# Shaping a minibinder against a PatA-like domain

The target is a PatA-like N-terminal domain-containing protein from Deinococcus, and the sequence used here may represent a single domain of it. Its binding site combines an exposed strand with neighbouring loops and helices.

Target sequence: MIAGNFAVFPFLSVLQMLMASGHSGRLDIRSRARTGQLWLREGTIVHACAGQLEGESAMQLLTTTEDGEFHFGGSEAAPGETLLLSGDLALRQLFQEAEAWKPLLAEYSDWSRPFDFTDQWSGRLPVGRRQFQVLRGVERGLTISEMVDQGGLAPRMLLGTLQQFQQAGLIAPRH

Starting sequence of the 71-residue minibinder: MLSRKVRLVRRALRELEEGFRRAGSKPVRVRVRPSSSSSSAAEAARAARLAADLSRGLPDEPDVAYLNVDD

A model of the two together, with the target as the first chain:
């Protein structure tokens, strides 16, 4: 079994090693932000879980892992097969996802904070389905964590959409 | 107390939900009565800027509705 700490072995480096070596099993992840699991079959990532999320959204969120411990082993079958990530292309995509998260995580470090609508709404405003989903979450007083757990949007897209509305002055974090 | 604009936005969002459900993938327009019936050139310019800002997040989005908070 393989175990360690992400302070010594960065998450994507551990994943690269497991994928390149053709390992099969479950990678357990326990960090300050979340617990998660990845299942590999002969070096292919076939399923992921993080909190209430699974599949691609969970995988994307797990690329943000920068601390905590991991354990790889076991022969437990994946509870689903929502992913097919193997090879250098998949690793590059995971690395790109991790980099894309960095500015959003710096701005939105407290996921227990809800948002409020401001009085700055004016005019005839275009709203897509993604934006509508986020605005409903704001209307209902949901925190970022709660909106992420509801699913329906990739978590980074959710944060980017909140940022768009906040930068426009239409929502603000609740104090 | 919620401002009048915030109350109008909240009502419009509930109506927009119905519109998206009925329309499937077609564009939806929702009209919300403004909290103020007056508009100036400055208010029109700000509203246009807001619309442009939000449109940057909609390239190639087929399901676009319009939330009208002013006249």
């Amino acid at each position: 079994m393989i175990a360690g700490n992400f302070a010594v072995f960065p998450f994507l480096s551990v994943l690269q090693m497991l994928m390149a070596s053709g390992h099969s099993g479950r990678l357990d992840i326990r960090s300050r932000a979340r617990t998660g699991q990845l299942w590999l079959r002969e070096g292919t990532i076939v399923h992921a879980c993080a909190g209430q999320l699974e599949g691609e959204s969970a995988m994307q969120l797990l690329t943000t892992t920068e601390d905590g411990e991991f354990h790889f082993g076991g022969s437990e079958a994946a509870p689903g097969e929502t992913l097919l990530l193997s090879g250098d292309l998949a690793l590059r995509q995971l690395f790109q996802e991790a980099e894309a998260w960095k500015p959003l995580l710096a701005e939105y470090s407290d996921w227990s904070r809800p948002f409020d609508f401001t009085d700055q709404w004016s005019g005839r405003l275009p709203v897509g389905r993604r934006q509508f989903q986020v605005l409903r979450g704001v209307e209902r007083g949901l925190t970022i964590s709660e909106m992420v757990d509801q699913g329906g949007l990739a978590p980074r897209m959710l944060l980017g959409t909140l940022q768009q509305f906040q930068q426009a002055g239409l929502i603000a974090p609740r104090h | 107390m919620l401002s009048r604009k915030v109350r109008l936005v909240r009502r419009a969002l509930r109506e927009l939900e119905e519109g998206f459900r009925r329309a499937g993938s077609k564009p939806v327009r929702v009209r919300v009565r403004p909290s103020s019936s007056s508009s100036s050139a400055a208010e029109a310019a700000r509203a246009a800027r807001l619309a442009a800002d939000l449109s940057r997040g909609l390239p190639d989005e087929p399901d676009v509705a319009y939330l009208n908070v002013d006249d």

All structures and binding effects described here are computed estimates, which only experiments could confirm.

Initially, the binder's first helix lies across target Phe117, Trp121 and Phe132, its second helix reaches target Phe165 and Leu170, and its C-terminal segment pairs with the target backbone from Gly123 to Val127. Each round modifies the best design so far and is compared with it.

## The paired strand and flanking helices

Round 1, L58T+A65L, leaves predicted affinity about the same, so the starting design is retained. Binder Leu58 rests against target Pro126 and Gln131, whereas threonine meets target Arg130. Binder position 65 keeps its hydrogen bond to target Val127, a backbone interaction that needs no particular side chain.

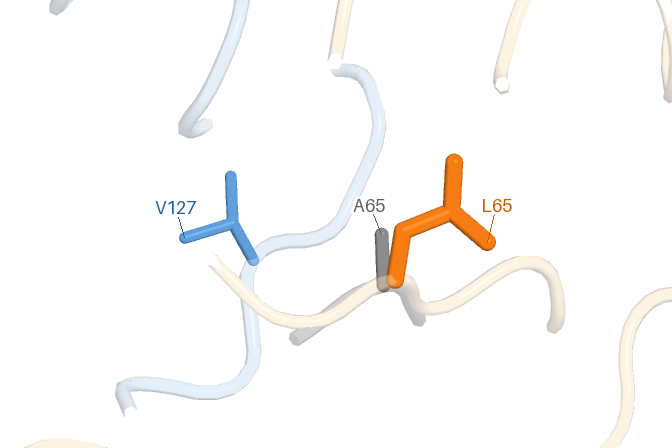
A65L beside target Val127, with the old side chain in gray, the new one in orange and the target in blue. Throughout, dashed lines are the polar contacts of just the one model drawn; the discussion ignores those that don't recur across predictions.

In round 2, A65L+Y66P gives a poorer predicted binder. Binder Tyr66 lies against target Arg124 and Pro126, while proline only grazes Arg124 and Leu125. Since A65L was tolerated in round 1, proline is the likelier cause: it removes an aromatic surface and generally fits poorly within strands.

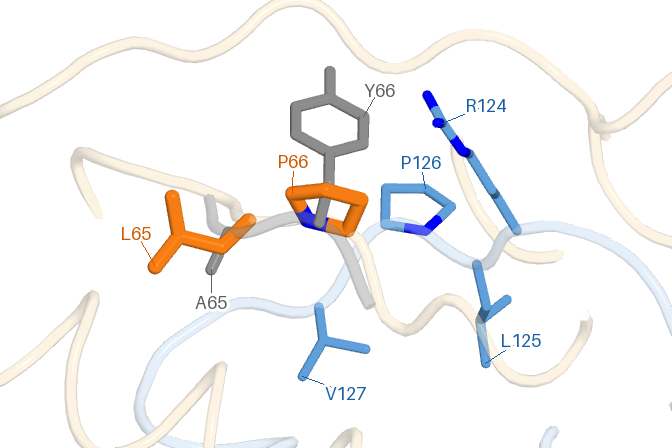
A65L+Y66P alongside target Arg124, Leu125, Pro126 and Val127.

Round 3 introduces L13P+A65I, and predicted affinity is much lower. Binder Leu13 normally sits among target Phe117, Phe132 and Leu135, but the variant cannot be placed reliably. Proline plausibly disrupts both the first helix and this hydrophobic cluster, although its effect is not separated from that of isoleucine.

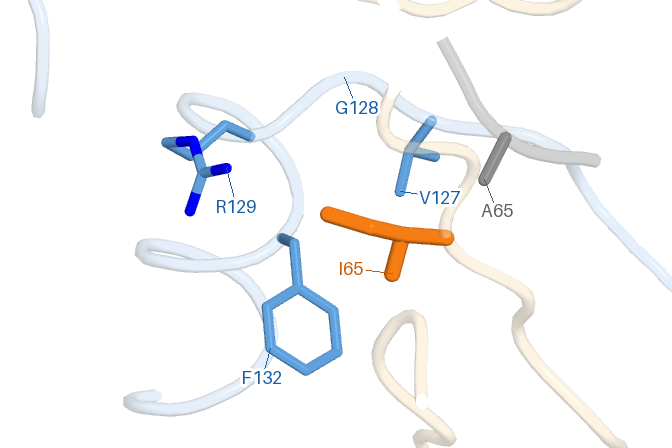
A65I with target Val127, Gly128, Arg129 and Phe132.

The round 4 variant, E17D+L58I, is expected to be a weaker binder. Its position on the target is uncertain. Binder Glu17 had touched target Phe132 and formed a salt bridge with Arg136, which the shorter aspartate may struggle to reach. Isoleucine, branched nearer the backbone, may also fit less well beside target Pro126.

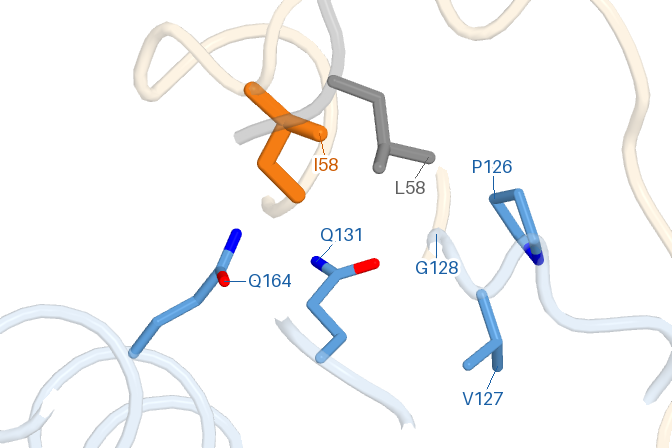
L58I overlaid on the earlier design's pose, near target Pro126, Gln131 and Gln164.

With Y66N+L67D in round 5, the design becomes a far poorer predicted binder. No dependable bound arrangement emerges. Binder Leu67 had nestled against target Trp121 and Val127, where a charged aspartate would probably be costly to bury, and asparagine lacks the broad ring of binder Tyr66. Either replacement could contribute.

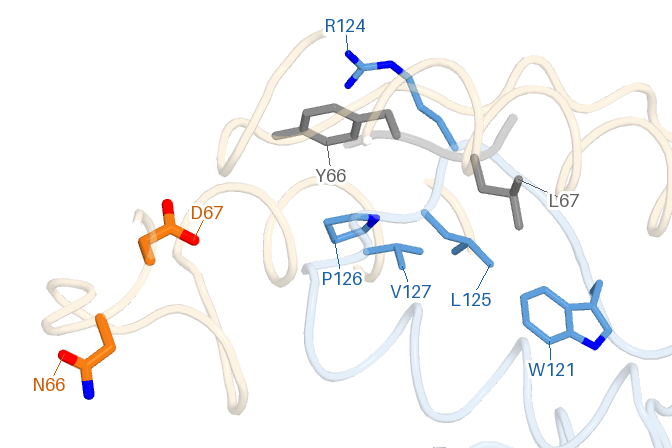
Y66N+L67D overlaid on the earlier design's pose, with target Trp121 and Arg124 through Val127.

Round 6 tests L54S+N68S, for which predicted affinity is lower. In the binder's second helix, Leu54 fills space among target Leu125, Gln164, Phe165 and Leu170. Serine makes no lasting contact there, and binder Leu50 and Asp53 also lose interactions. Binder position 68 stays peripheral, so the missing leucine is the more likely explanation.

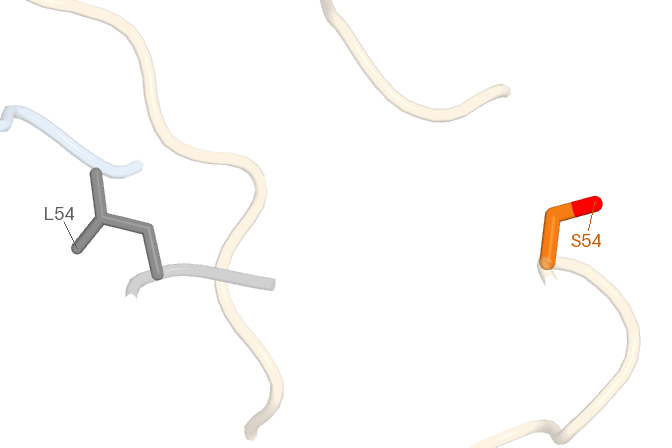
L54S with the old binder laid onto the new pose and no target residue near enough to draw.

In round 7, A51S+A65F yields a better predicted binder and is carried forward. Binder position 51, in the second helix, still only brushes the target strand, and position 65 keeps its backbone bond to target Val127. Elsewhere, binder Glu61 and Val69 gain contacts with target Gly128 and Gly123, respectively. The benefit may be indirect, since contacts at the replaced positions do not explain it.

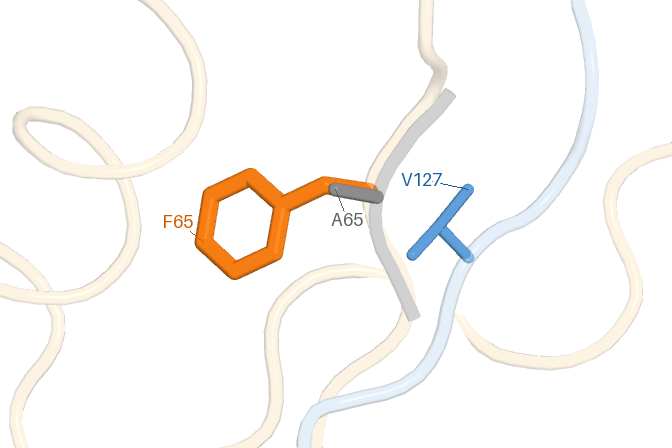
A65F next to target Val127.

## The binder's loops and the surrounding interface

Round 8 adds V30S+V32P, and the result is expected to be a stronger binder, becoming the best design so far. Neither loop valine had held a steady contact. Binder Ser30 now just reaches target Arg124, while Pro32 has no consistent partner. Proline might restrict the loop's flexibility, but the contacts offer no clear reason.

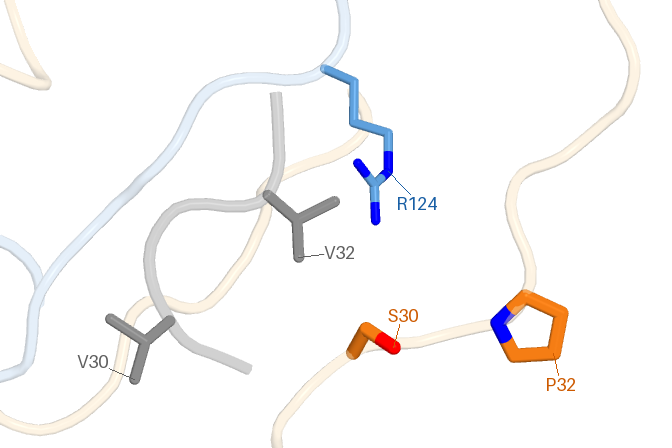
V30S+V32P near target Arg124, with the old binder laid onto the new pose.

For S30D+E61F in round 9, predicted affinity is much lower. Binder Glu61 had touched target Gly128, hydrogen-bonded to the Arg129 backbone and formed a salt bridge with Arg130. Phenylalanine retains only the Gly128 contact, and the binder's second helix loses interactions too. Removing the charge pair is a plausible cause, though binder Asp30, which has no stable target contact, may share responsibility.

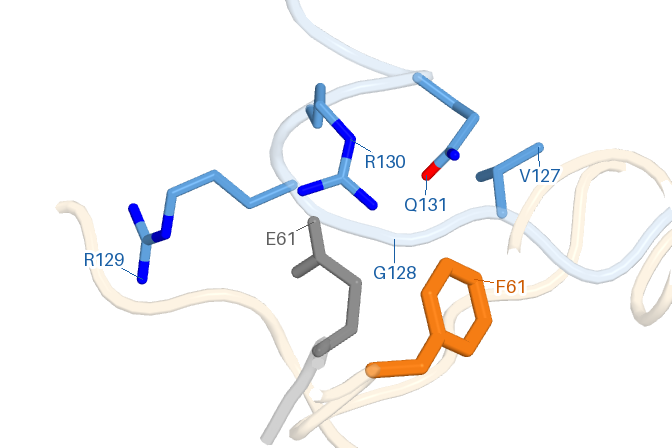
E61F beside the target segment from Val127 to Gln131.

Round 10, V9I+Y66L, produces a poorer predicted binder. Both positions keep their target partners: Phe117 and Trp121 for isoleucine, Arg124 and Pro126 for leucine. However, binder Val6 and Leu13 lose touch with target Phe117, even as binder Leu2 and Leu16 gain contacts. The larger isoleucine may nudge the helix, or leucine may cover the strand less well than tyrosine.

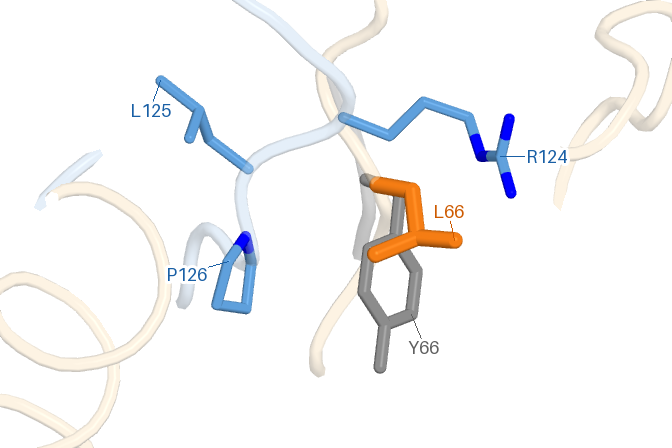
Y66L against target Arg124, Leu125 and Pro126.

The R10E+E61D variant of round 11 is expected to be a much weaker binder. Binder Arg10 had hydrogen-bonded to the backbone of target Glu139; glutamate loses that bond and puts like charges together. At binder position 61, aspartate forms its salt bridge with target Arg129 instead of Arg130, while binder Leu54 loses backbone bonds. Repulsion and shortened reach could both matter.

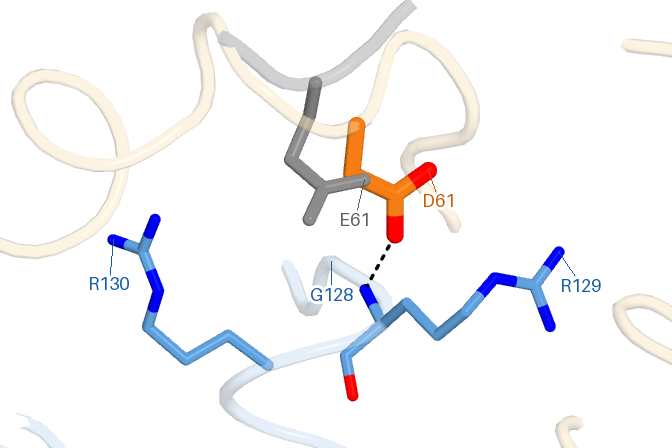
E61D with target Gly128, Arg129 and Arg130, the old binder laid onto the new pose.

Round 12 combines E61K+L67R and gives a far poorer predicted binder. The complex is too uncertain for new contacts to be assigned. From the earlier structure, lysine would probably face the positive charge of target Arg130, and arginine would bring a charge to the nonpolar surface of target Val127.

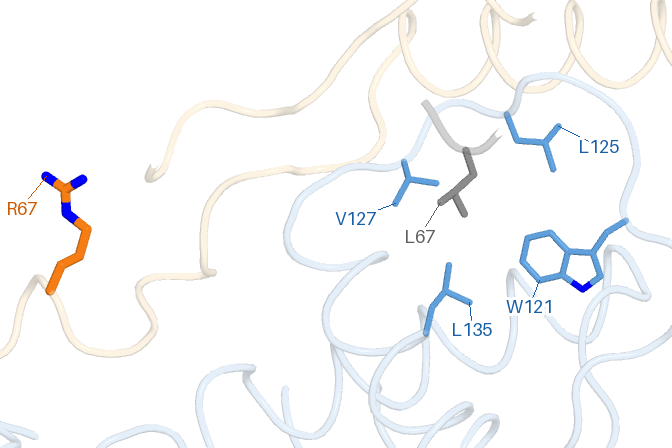
L67R overlaid on the earlier design's pose, among target Trp121, Leu125, Val127 and Leu135.

## The second helix and the ends of the strand

After E43Q+A47V in round 13, predicted affinity is lower. Binder Gln43 gains a hydrogen bond to the backbone of target Gln120, and Val47 meets target Leu125 where alanine had met Ser122. Yet binder Arg46, Leu50 and Asp53 lose interactions with target Gln120, Leu170 and Gln164, respectively. The local gains appear to come at the expense of the rest of the helix.

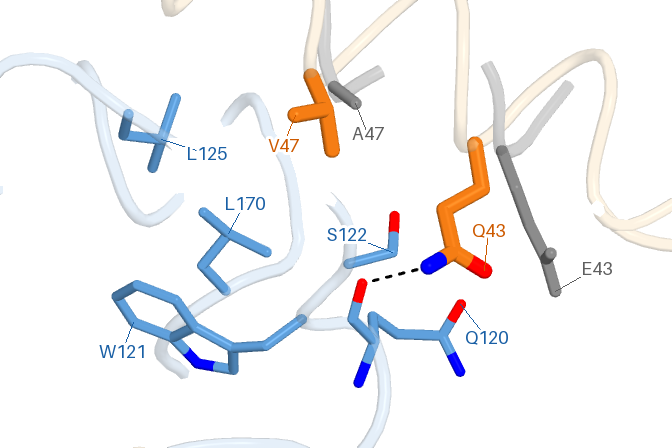
E43Q+A47V near target Gln120, Ser122, Leu125 and Leu170, with the old binder laid onto the new pose.

Round 14 brings L2P+D63T; predicted affinity is higher, and both replacements are kept. Binder position 2 has no persistent contact before or after. Binder Asp63, by now only skimming target Gly128, gives way to a threonine lying lightly along Val127 to Arg129. Binder Leu16 and Phe20 gain contacts with target Val127 and Gly128, and the binder's Arg33 backbone bonds to target Arg124, although binder Leu54 loses a bond to target Gln131. This suggests a subtle resettling that cannot be assigned to either replacement alone.

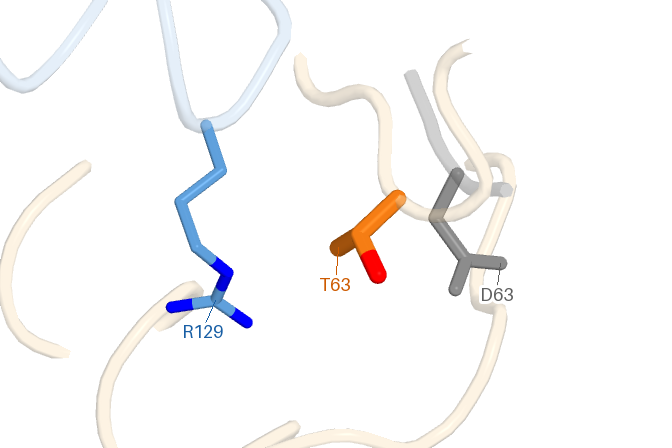
D63T beside target Arg129.

In round 15, L58T+D70E is expected to make a much weaker binder. Binder Glu70 preserves the interactions with target Gly123, but Thr58 gives up the contact with target Pro126. The binder shifts, with its Lys5 no longer resting on target Trp121 and its Pro32 and Arg33 losing target Arg124. L58T was tolerated in round 1, so the cause may be D70E, the combination or the changed background.

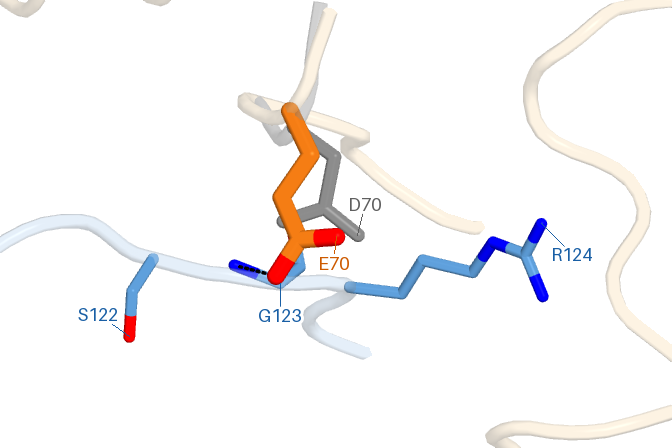
D70E with target Ser122, Gly123 and Arg124.

## What the target wants from a binder

The best design overall comes from round 14. It carries L2P+V30S+V32P+A51S+D63T+A65F and is a far better predicted binder than the starting design.

Final sequence: MPSRKVRLVRRALRELEEGFRRAGSKPVRSRPRPSSSSSSAAEAARAARLSADLSRGLPDEPTVFYLNVDD

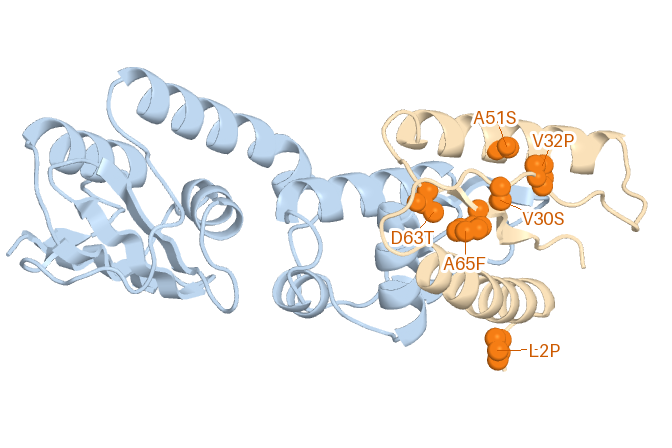
The final complex, with the target in pale blue, the binder in pale orange and side chains that differ from the start as orange spheres.

The predictions favor a binder that pairs with the target backbone from Gly123 to Val127 and surrounds it with hydrophobic side chains. On the binder, that means leucine at 13 for target Phe117 and Phe132, leucine at 54 for target Phe165 and Leu170, an aromatic ring at 66 for target Arg124 and Pro126, and leucine at 67 for target Trp121 and Val127. They also favor complementary charges, with binder Arg10 near target Glu139 and glutamates at 17 and 61 reaching target Arg136 and Arg130.

Because replacements came in pairs, these individual preferences remain inferences. The predictions argue against proline at binder positions 13 and 66, polar or charged residues at 54 and 67, and shortening, removing or reversing the charged side chains at 10, 17 and 61. They favor keeping that core intact while varying positions whose side chains make little contact with the target.